The binder covered a surface of an Entamoeba rhodanese domain-containing protein where two helices and nearby loops present nonpolar side chains among arginines and lysines. No binding measurements were involved here; every structure and effect was predicted.

Target sequence: MDIEVDYINDEQLIQLMKDEKIKLQIFDVRSSDVGTCVIHGAINYRVTELMKKIPQILEKYHNYNYIVVHCMRSQQRGPKCARALKEAFITSKYFSTSNVSIVILAGGFSNFFNKHFQEEDLFDSIE

Starting minibinder, 65 residues: SEMQRLVDYEMDEEDKRAYKRFLKRAKARIAREGRPFTDASLETEFEKFLEILDEAKYRENNGLQ

Predicted structure:
């Protein structure tokens, strides 16, 4: 109930994406508003899909440095999913031995794209 | 049940009431179209509601109409 999730901004995320020593996974929870691309390396799971996959996400990524969650603007869907994932992590068997940071991308896809659309290697196409 | 967890823990009472009204209208619409309301229908309508809620909250937080 009192789960707090930190935010990172677009510049911080780019630094993580470019650091070869950082294990990072991004989850994009957009649904009908997902367009033609995602942030490079992101997995697009709409909210209902992400919620169902929380156990598998924790199993696979608990030893990562960062799990980043976002939606279009990171106002509701992204933060709600991030809090649910963090709550599940805190109550999981992984919490005592893993230090993954679960964070929200501030401004969501919209801010990231508007500021960085010219850097094509920061995006993956959705076919 | 995962959707119900989001409703129970991540929506305030105003949002819960809005969701109930939205779902009631969706069920009526689908019934008028002669189709059953399935688990897939519920997931689709929940996703639609979340997008509507996102836009409403974004506009509210930024003083937009």
């Amino acid at each position: 109930m009192d789960i707090e999730v930190d935010y990172i901004n677009d510049e911080q995320l780019i630094q993580l994406m470019k650091d070869e020593k950082i294990k990072l996974q991004i989850f994009d929870v957009r649904s009908s508003d997902v367009g033609t691309c995602v942030i490079h390396g992101a997995i697009n799971y709409r909210v209902t899909e992400l919620m169902k996959k929380i156990p598998q996400i924790l199993e696979k990524y608990h030893n990562y440095n960062y799990i980043v969650v976002h939606c279009m603007r990171s106002q509701q869907r992204g933060p709600k999913c991030a809090r649910a994932l963090k709550e599940a992590f805190i109550t999981s068997k992984y919490f005592s031995t893993s230090n993954v940071s679960i964070v929200i991308l501030a401004g969501g896809f919209s801010n990231f794209f508007n500021k960085h659309f010219q850097e094509e290697d920061l995006f993956d196409s959705i076919e | 049940s995962e959707m119900q967890r989001l409703v129970d823990y991540e929506m305030d009472e105003e949002d819960k009431r809005a969701y109930k009204r939205f779902l009631k209208r969706a069920k009526a619409r689908i019934a008028r179209e002669g189709r059953p309301f399935t688990d897939a229908s519920l997931e689709t309508e929940f996703e639609k509601f979340l997008e509507i809620l996102d836009e409403a909250k974004y506009r509210e937080n930024n003083g937009l109409q």

The binder met this surface with its first and third helices. Each candidate was made from, and compared with, the best design so far, termed the parent. Target residues are identified as such; all others belong to the binder.

Glu47→Met replaced a third-helix carboxylate that lay against target Arg46 and hydrogen-bonded to the backbone of target Val47 and Thr48 and to the latter's hydroxyl. The substitution was computed to be unfavorable. No reliable pose emerged, plausibly because methionine cannot reproduce those hydrogen bonds.

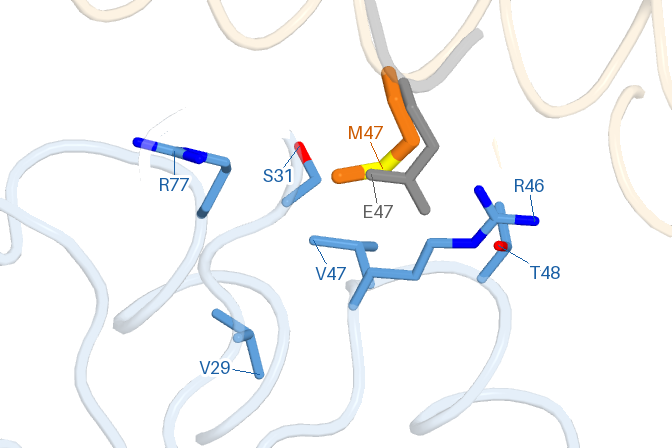
Glu47→Met overlaid on the parent's pose, with the old side chain gray, the new one orange and target residues, including Arg46, Val47 and Thr48, blue. These views use one predicted model apiece and draw its polar contacts as dashes; the text counts only contacts that most of the models share.

Leu6→Ile altered a first-helix residue resting on target Met51. Predicted binding was essentially unchanged, and the parent was kept. Isoleucine reached the same methionine, suggesting that this contact tolerated different branching.

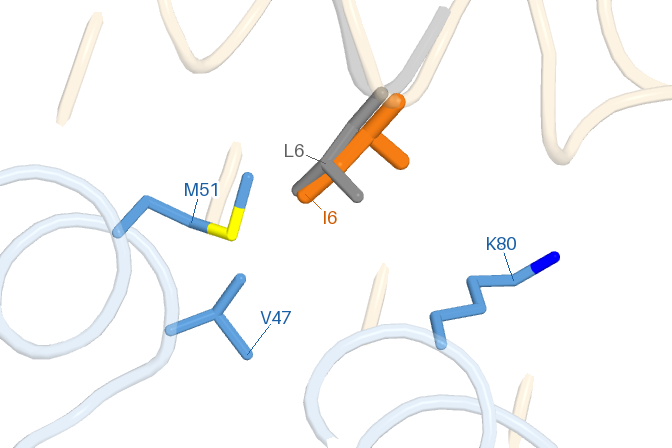
Leu6→Ile beside target Val47, Met51 and Lys80.

Tyr58→Glu removed a ring that lay against target Arg73 and Gln75, late in the third helix. This was expected to reduce affinity, and the binder could not be placed with confidence. A potential charge pair with the arginine was apparently no substitute for broad aromatic packing.

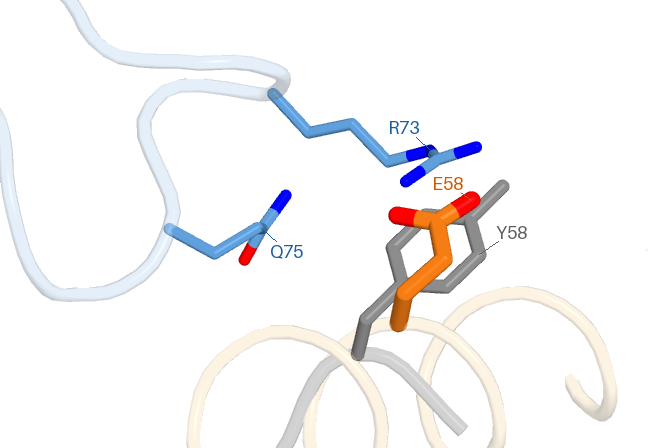
Tyr58→Glu with target Arg73 and Gln75.

Leu50→Arg introduced a charge midway along the third helix, where leucine contacted target Val47 and Arg77. The candidate was predicted to bind far worse. Its pose was uncertain, but burying a cation between a valine and another arginine would probably be costly.

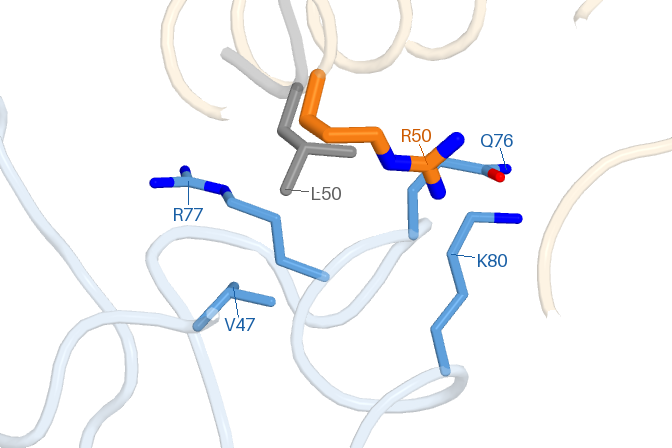
Leu50→Arg overlaid on the parent's pose, near target Val47, Gln76, Arg77 and Lys80.

Leu6→Met/Glu51→Tyr changed both the leucine on target Met51 and a third-helix glutamate that hydrogen-bonded to target Ser31 and Ser32, close to the like charge of target Asp33. The pair was expected to enhance affinity, and this candidate became the parent. Met6 reached target Val47, Met51 and Lys80, while Tyr51 gave up the hydrogen bonds and rested on target Asp33, which Glu55 now approached. Wider packing or reduced repulsion at position 51 could have contributed, but this comparison did not separate them.

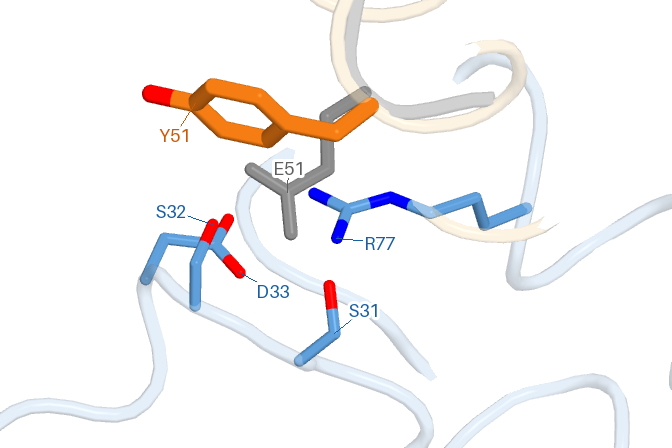
Glu51→Tyr among target Ser31, Ser32, Asp33 and Arg77.

Leu50→Gly deleted the side chain lying on target Val47 and Arg77. It was predicted to destabilize the complex severely, and no dependable pose was obtained. Glycine probably left a packing gap and may also have loosened the helix.

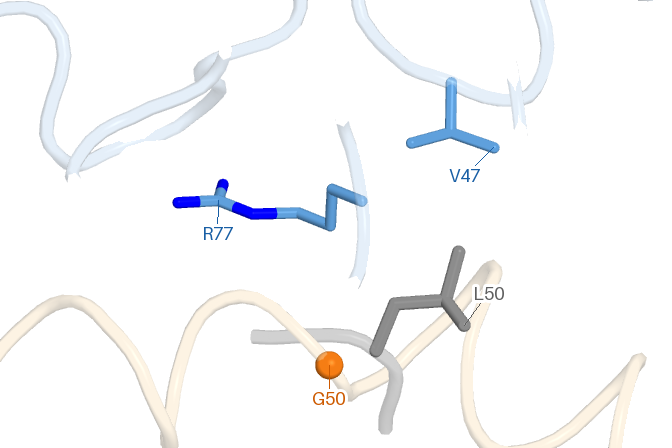
Leu50→Gly opposite target Val47 and Arg77.

Tyr51→Arg exchanged the ring on target Asp33 for a positive side chain. The change was computed to be strongly unfavorable. Without a credible pose the cause remained unclear, although repulsion from nearby target Arg77 may have outweighed attraction to the aspartate.

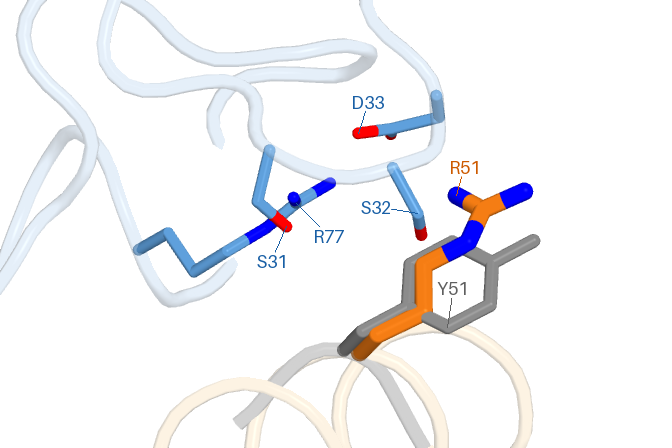
Tyr51→Arg overlaid on the parent's pose, with target Ser31, Ser32, Asp33 and Arg77.

Glu55→Tyr/Asn62→His replaced a glutamate that paired with target Arg73 near target Asp33, and an asparagine that only grazed target Gln75. Together they were expected to hurt considerably. The binder's placement became uncertain; loss of the salt bridge was a possible cause, but neither substitution was examined alone.

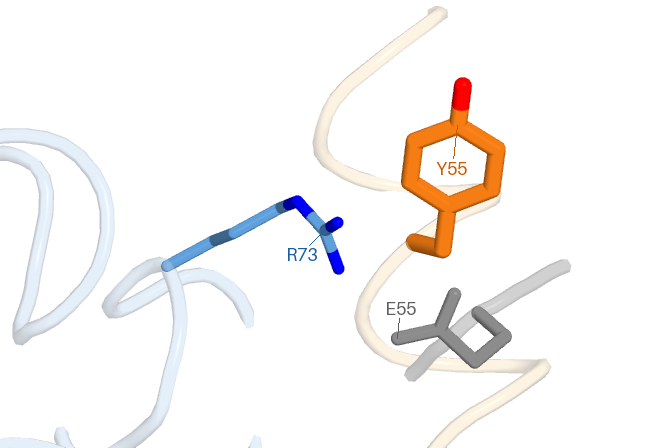
Glu55→Tyr next to target Arg73.

Thr44→Glu lengthened a third-helix residue that had no consistent target contact. The substitution was predicted to stabilize the complex and was carried forward. Glu44 formed a salt bridge with target Arg46, the likely source of the gain. First-helix contacts also changed: Tyr9 met target Val47 and Lys80, while Glu2, Met3 and Met6 left target Met51, Thr48 and Val47, respectively.

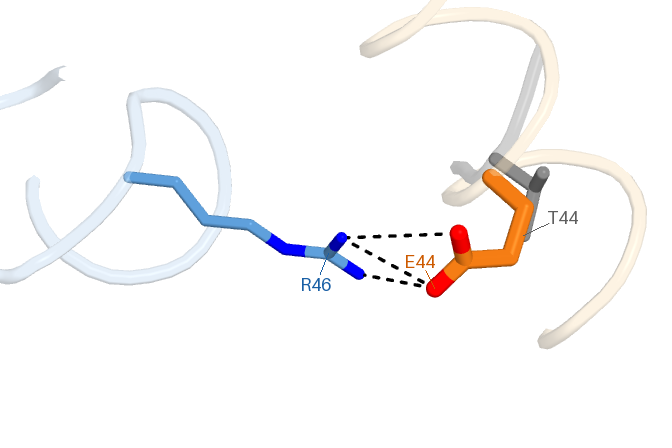
Thr44→Glu next to target Arg46.

Tyr51→Glu restored the starting residue in place of the ring on target Asp33. This candidate was predicted to bind worse. Hydrogen bonds to target Ser31 and Ser32 returned, but so did the neighboring like charge. The pose shifted, drawing Tyr9 off the target and bringing Glu2 and Met6 onto it. Tyrosine thus seemed preferable in this parent, perhaps through its influence on the overall pose.

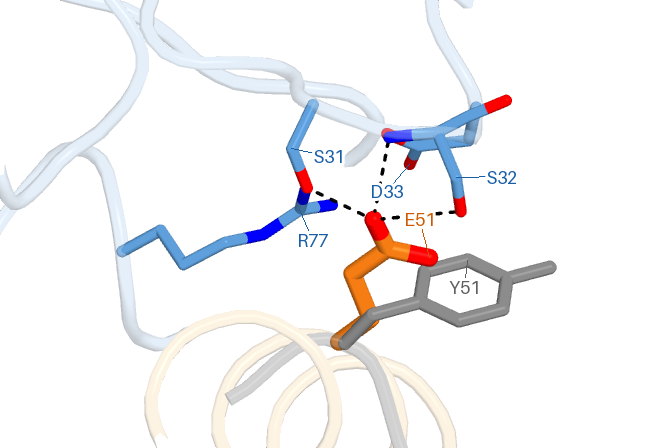
Tyr51→Glu among target Ser31, Ser32, Asp33 and Arg77.

Met6→Leu reverted a residue that made no persistent target contact in this parent. The effect was computed to be neutral, and Met6 stayed. Leucine likewise found no steady partner, suggesting that methionine contributed little here.

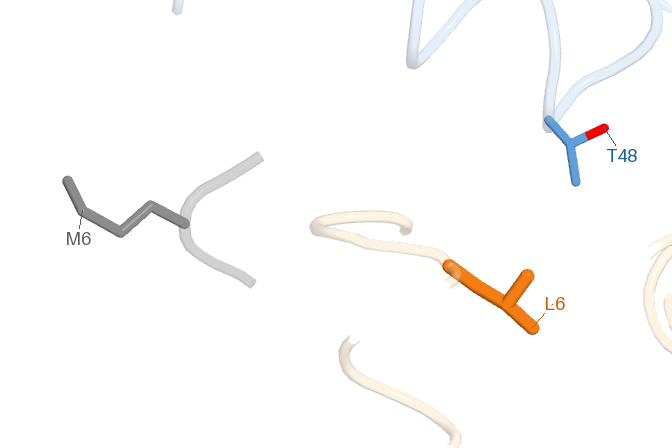
Met6→Leu near target Thr48, with the parent overlaid on the candidate's pose.

Glu10→Phe replaced a first-helix glutamate that formed a salt bridge with target Arg83 and touched target Lys80, to which its backbone also hydrogen-bonded. The substitution was expected to help and was adopted. Phe10 lost the salt bridge but kept the backbone bond and settled among target Val47, Met51, Lys80 and Cys81. Covering this largely nonpolar patch probably outweighed the lost charge pair. Nearby, Glu2 reached target Lys52, Met6 met target Met51, and Tyr9 hydrogen-bonded to the backbone of target Ala84.

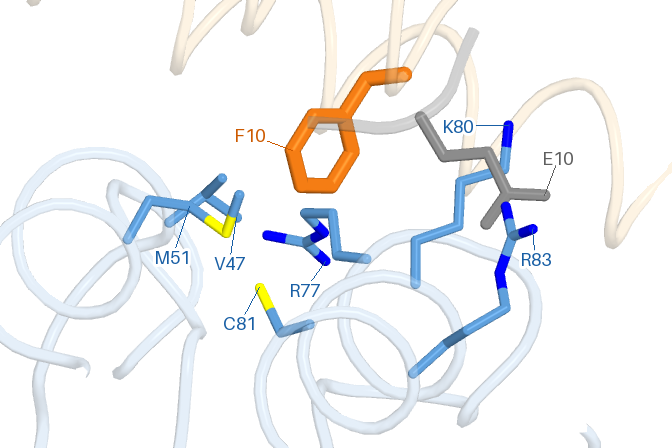
Glu10→Phe with target Val47, Met51, Lys80, Cys81 and Arg83.

Leu50→Ile/Glu55→Ile altered the leucine on target Val47 and Arg77 and the glutamate paired with target Arg73. The combination was expected to reduce affinity. Ile50 kept the leucine's partners, whereas Ile55 made no lasting contact, and Phe10 lost its backbone bond. The missing salt bridge offered one explanation, though altered branching at position 50 could not be excluded.

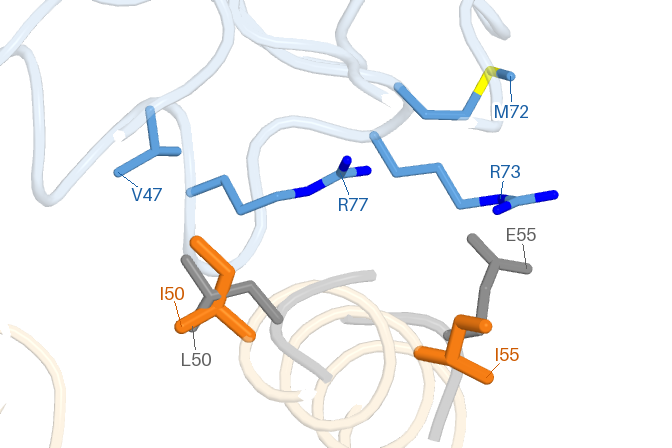
Leu50→Ile/Glu55→Ile with target Val47, Met72, Arg73 and Arg77.

Leu50→Trp/Glu55→Tyr placed aromatic rings at the same sites, facing target Val47 and Arg77 and target Arg73, respectively. The pair was predicted to destabilize the complex greatly. Trp50 additionally reached target Gln76 and Lys80, and Tyr55 lay on target Arg73 without a salt bridge. Tyr9 lost its contacts with target Lys80 and Ala84, and Phe10 left target Cys81. Tryptophan may have crowded the first helix, but its effect was inseparable from that of the lost charge.

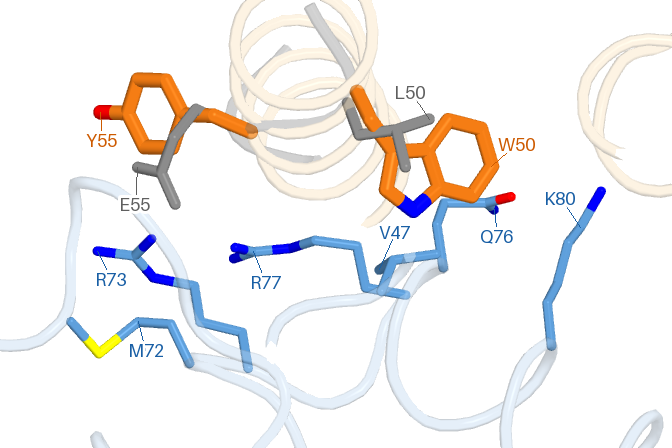
Leu50→Trp/Glu55→Tyr with target Val47, Arg73, Gln76, Arg77 and Lys80.

Tyr51→Glu was repeated in the parent carrying Phe10, where the tyrosine touched target Asp33 and Arg77. Computed affinity was about the same, and Tyr51 was retained. Glu51 hydrogen-bonded to target Ser31 and Ser32 and now also to the backbone of target Asp33, while Tyr9 remained engaged. These interactions may have offset the charge repulsion, making the preference for tyrosine dependent on context.

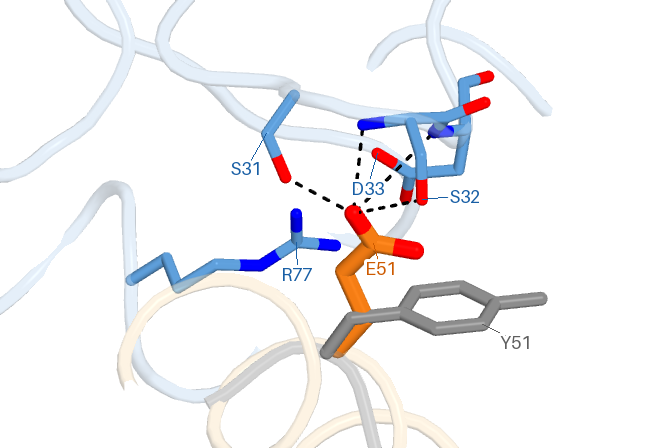
Tyr51→Glu beside target Ser31, Ser32, Asp33 and Arg77.

Glu2→Gln/Glu43→Asp modified two neighbors of target Lys52, the first lying against it and the second forming a salt bridge. No appreciable change in binding was predicted, so the parent stood. Gln2 only brushed the target, while Asp43 preserved the bridge and touched target Thr48; Glu47 lost its salt bridge with target Arg46. Small gains and losses may have balanced.

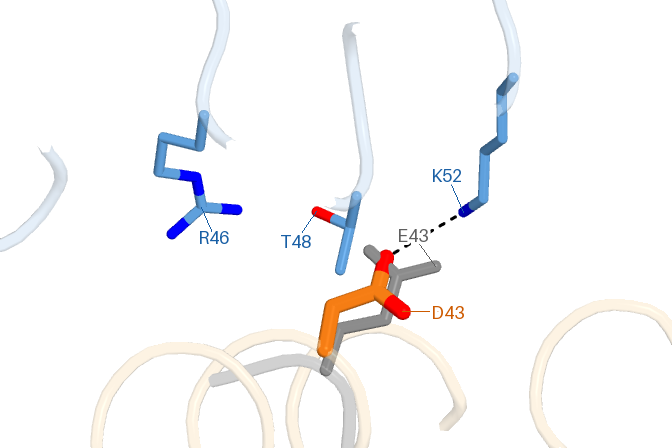
Glu43→Asp with target Arg46, Thr48 and Lys52.

Leu53→Ala shortened a third-helix side chain in marginal contact with target Gln76. It was expected to make little difference and was not carried forward. Both Asp54 and the backbone of Ala53 hydrogen-bonded to that glutamine, while Glu55 approached target Asp33. The leucine side chain appeared dispensable at the interface.

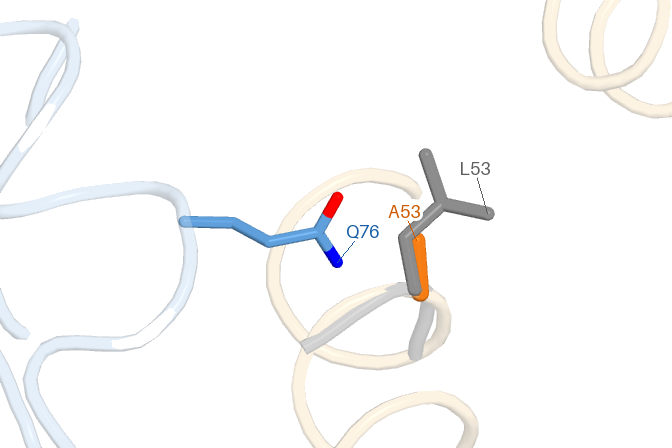
Leu53→Ala next to target Gln76.

The best design overall carried Leu6→Met/Glu10→Phe/Thr44→Glu/Glu51→Tyr. It was predicted to bind far better than the starting design, with a confidently modelled interface.

Final sequence: SEMQRMVDYFMDEEDKRAYKRFLKRAKARIAREGRPFTDASLEEEFEKFLYILDEAKYRENNGLQ

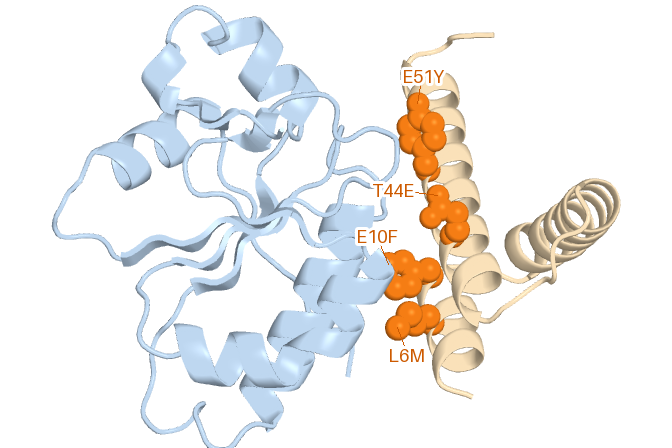
The final complex, with the target pale blue, the binder pale orange and side chains differing from the start as orange spheres.

The predictions favored nonpolar packing around target Val47, bordered by acidic residues. At the center were an aromatic ring at position 10 and leucine at position 50. Around them, Glu47 hydrogen-bonded to the target backbone, and Glu44 paired with target Arg46. Glu43, Asp54 and Glu55 paired with target Lys52, Arg77 and Arg73, respectively, although their individual contributions were not isolated. Tyrosine was preferred to glutamate at position 58, and at position 51 in only one of two backgrounds. Tyr9 added contacts but was never varied, while positions 2, 6, 43 and 53 tolerated the modest changes tried. The predictions argued against glycine at position 50, arginine at 50 or 51, methionine at 47, and the paired substitutions that removed Glu55, even when larger rings touched more of the target.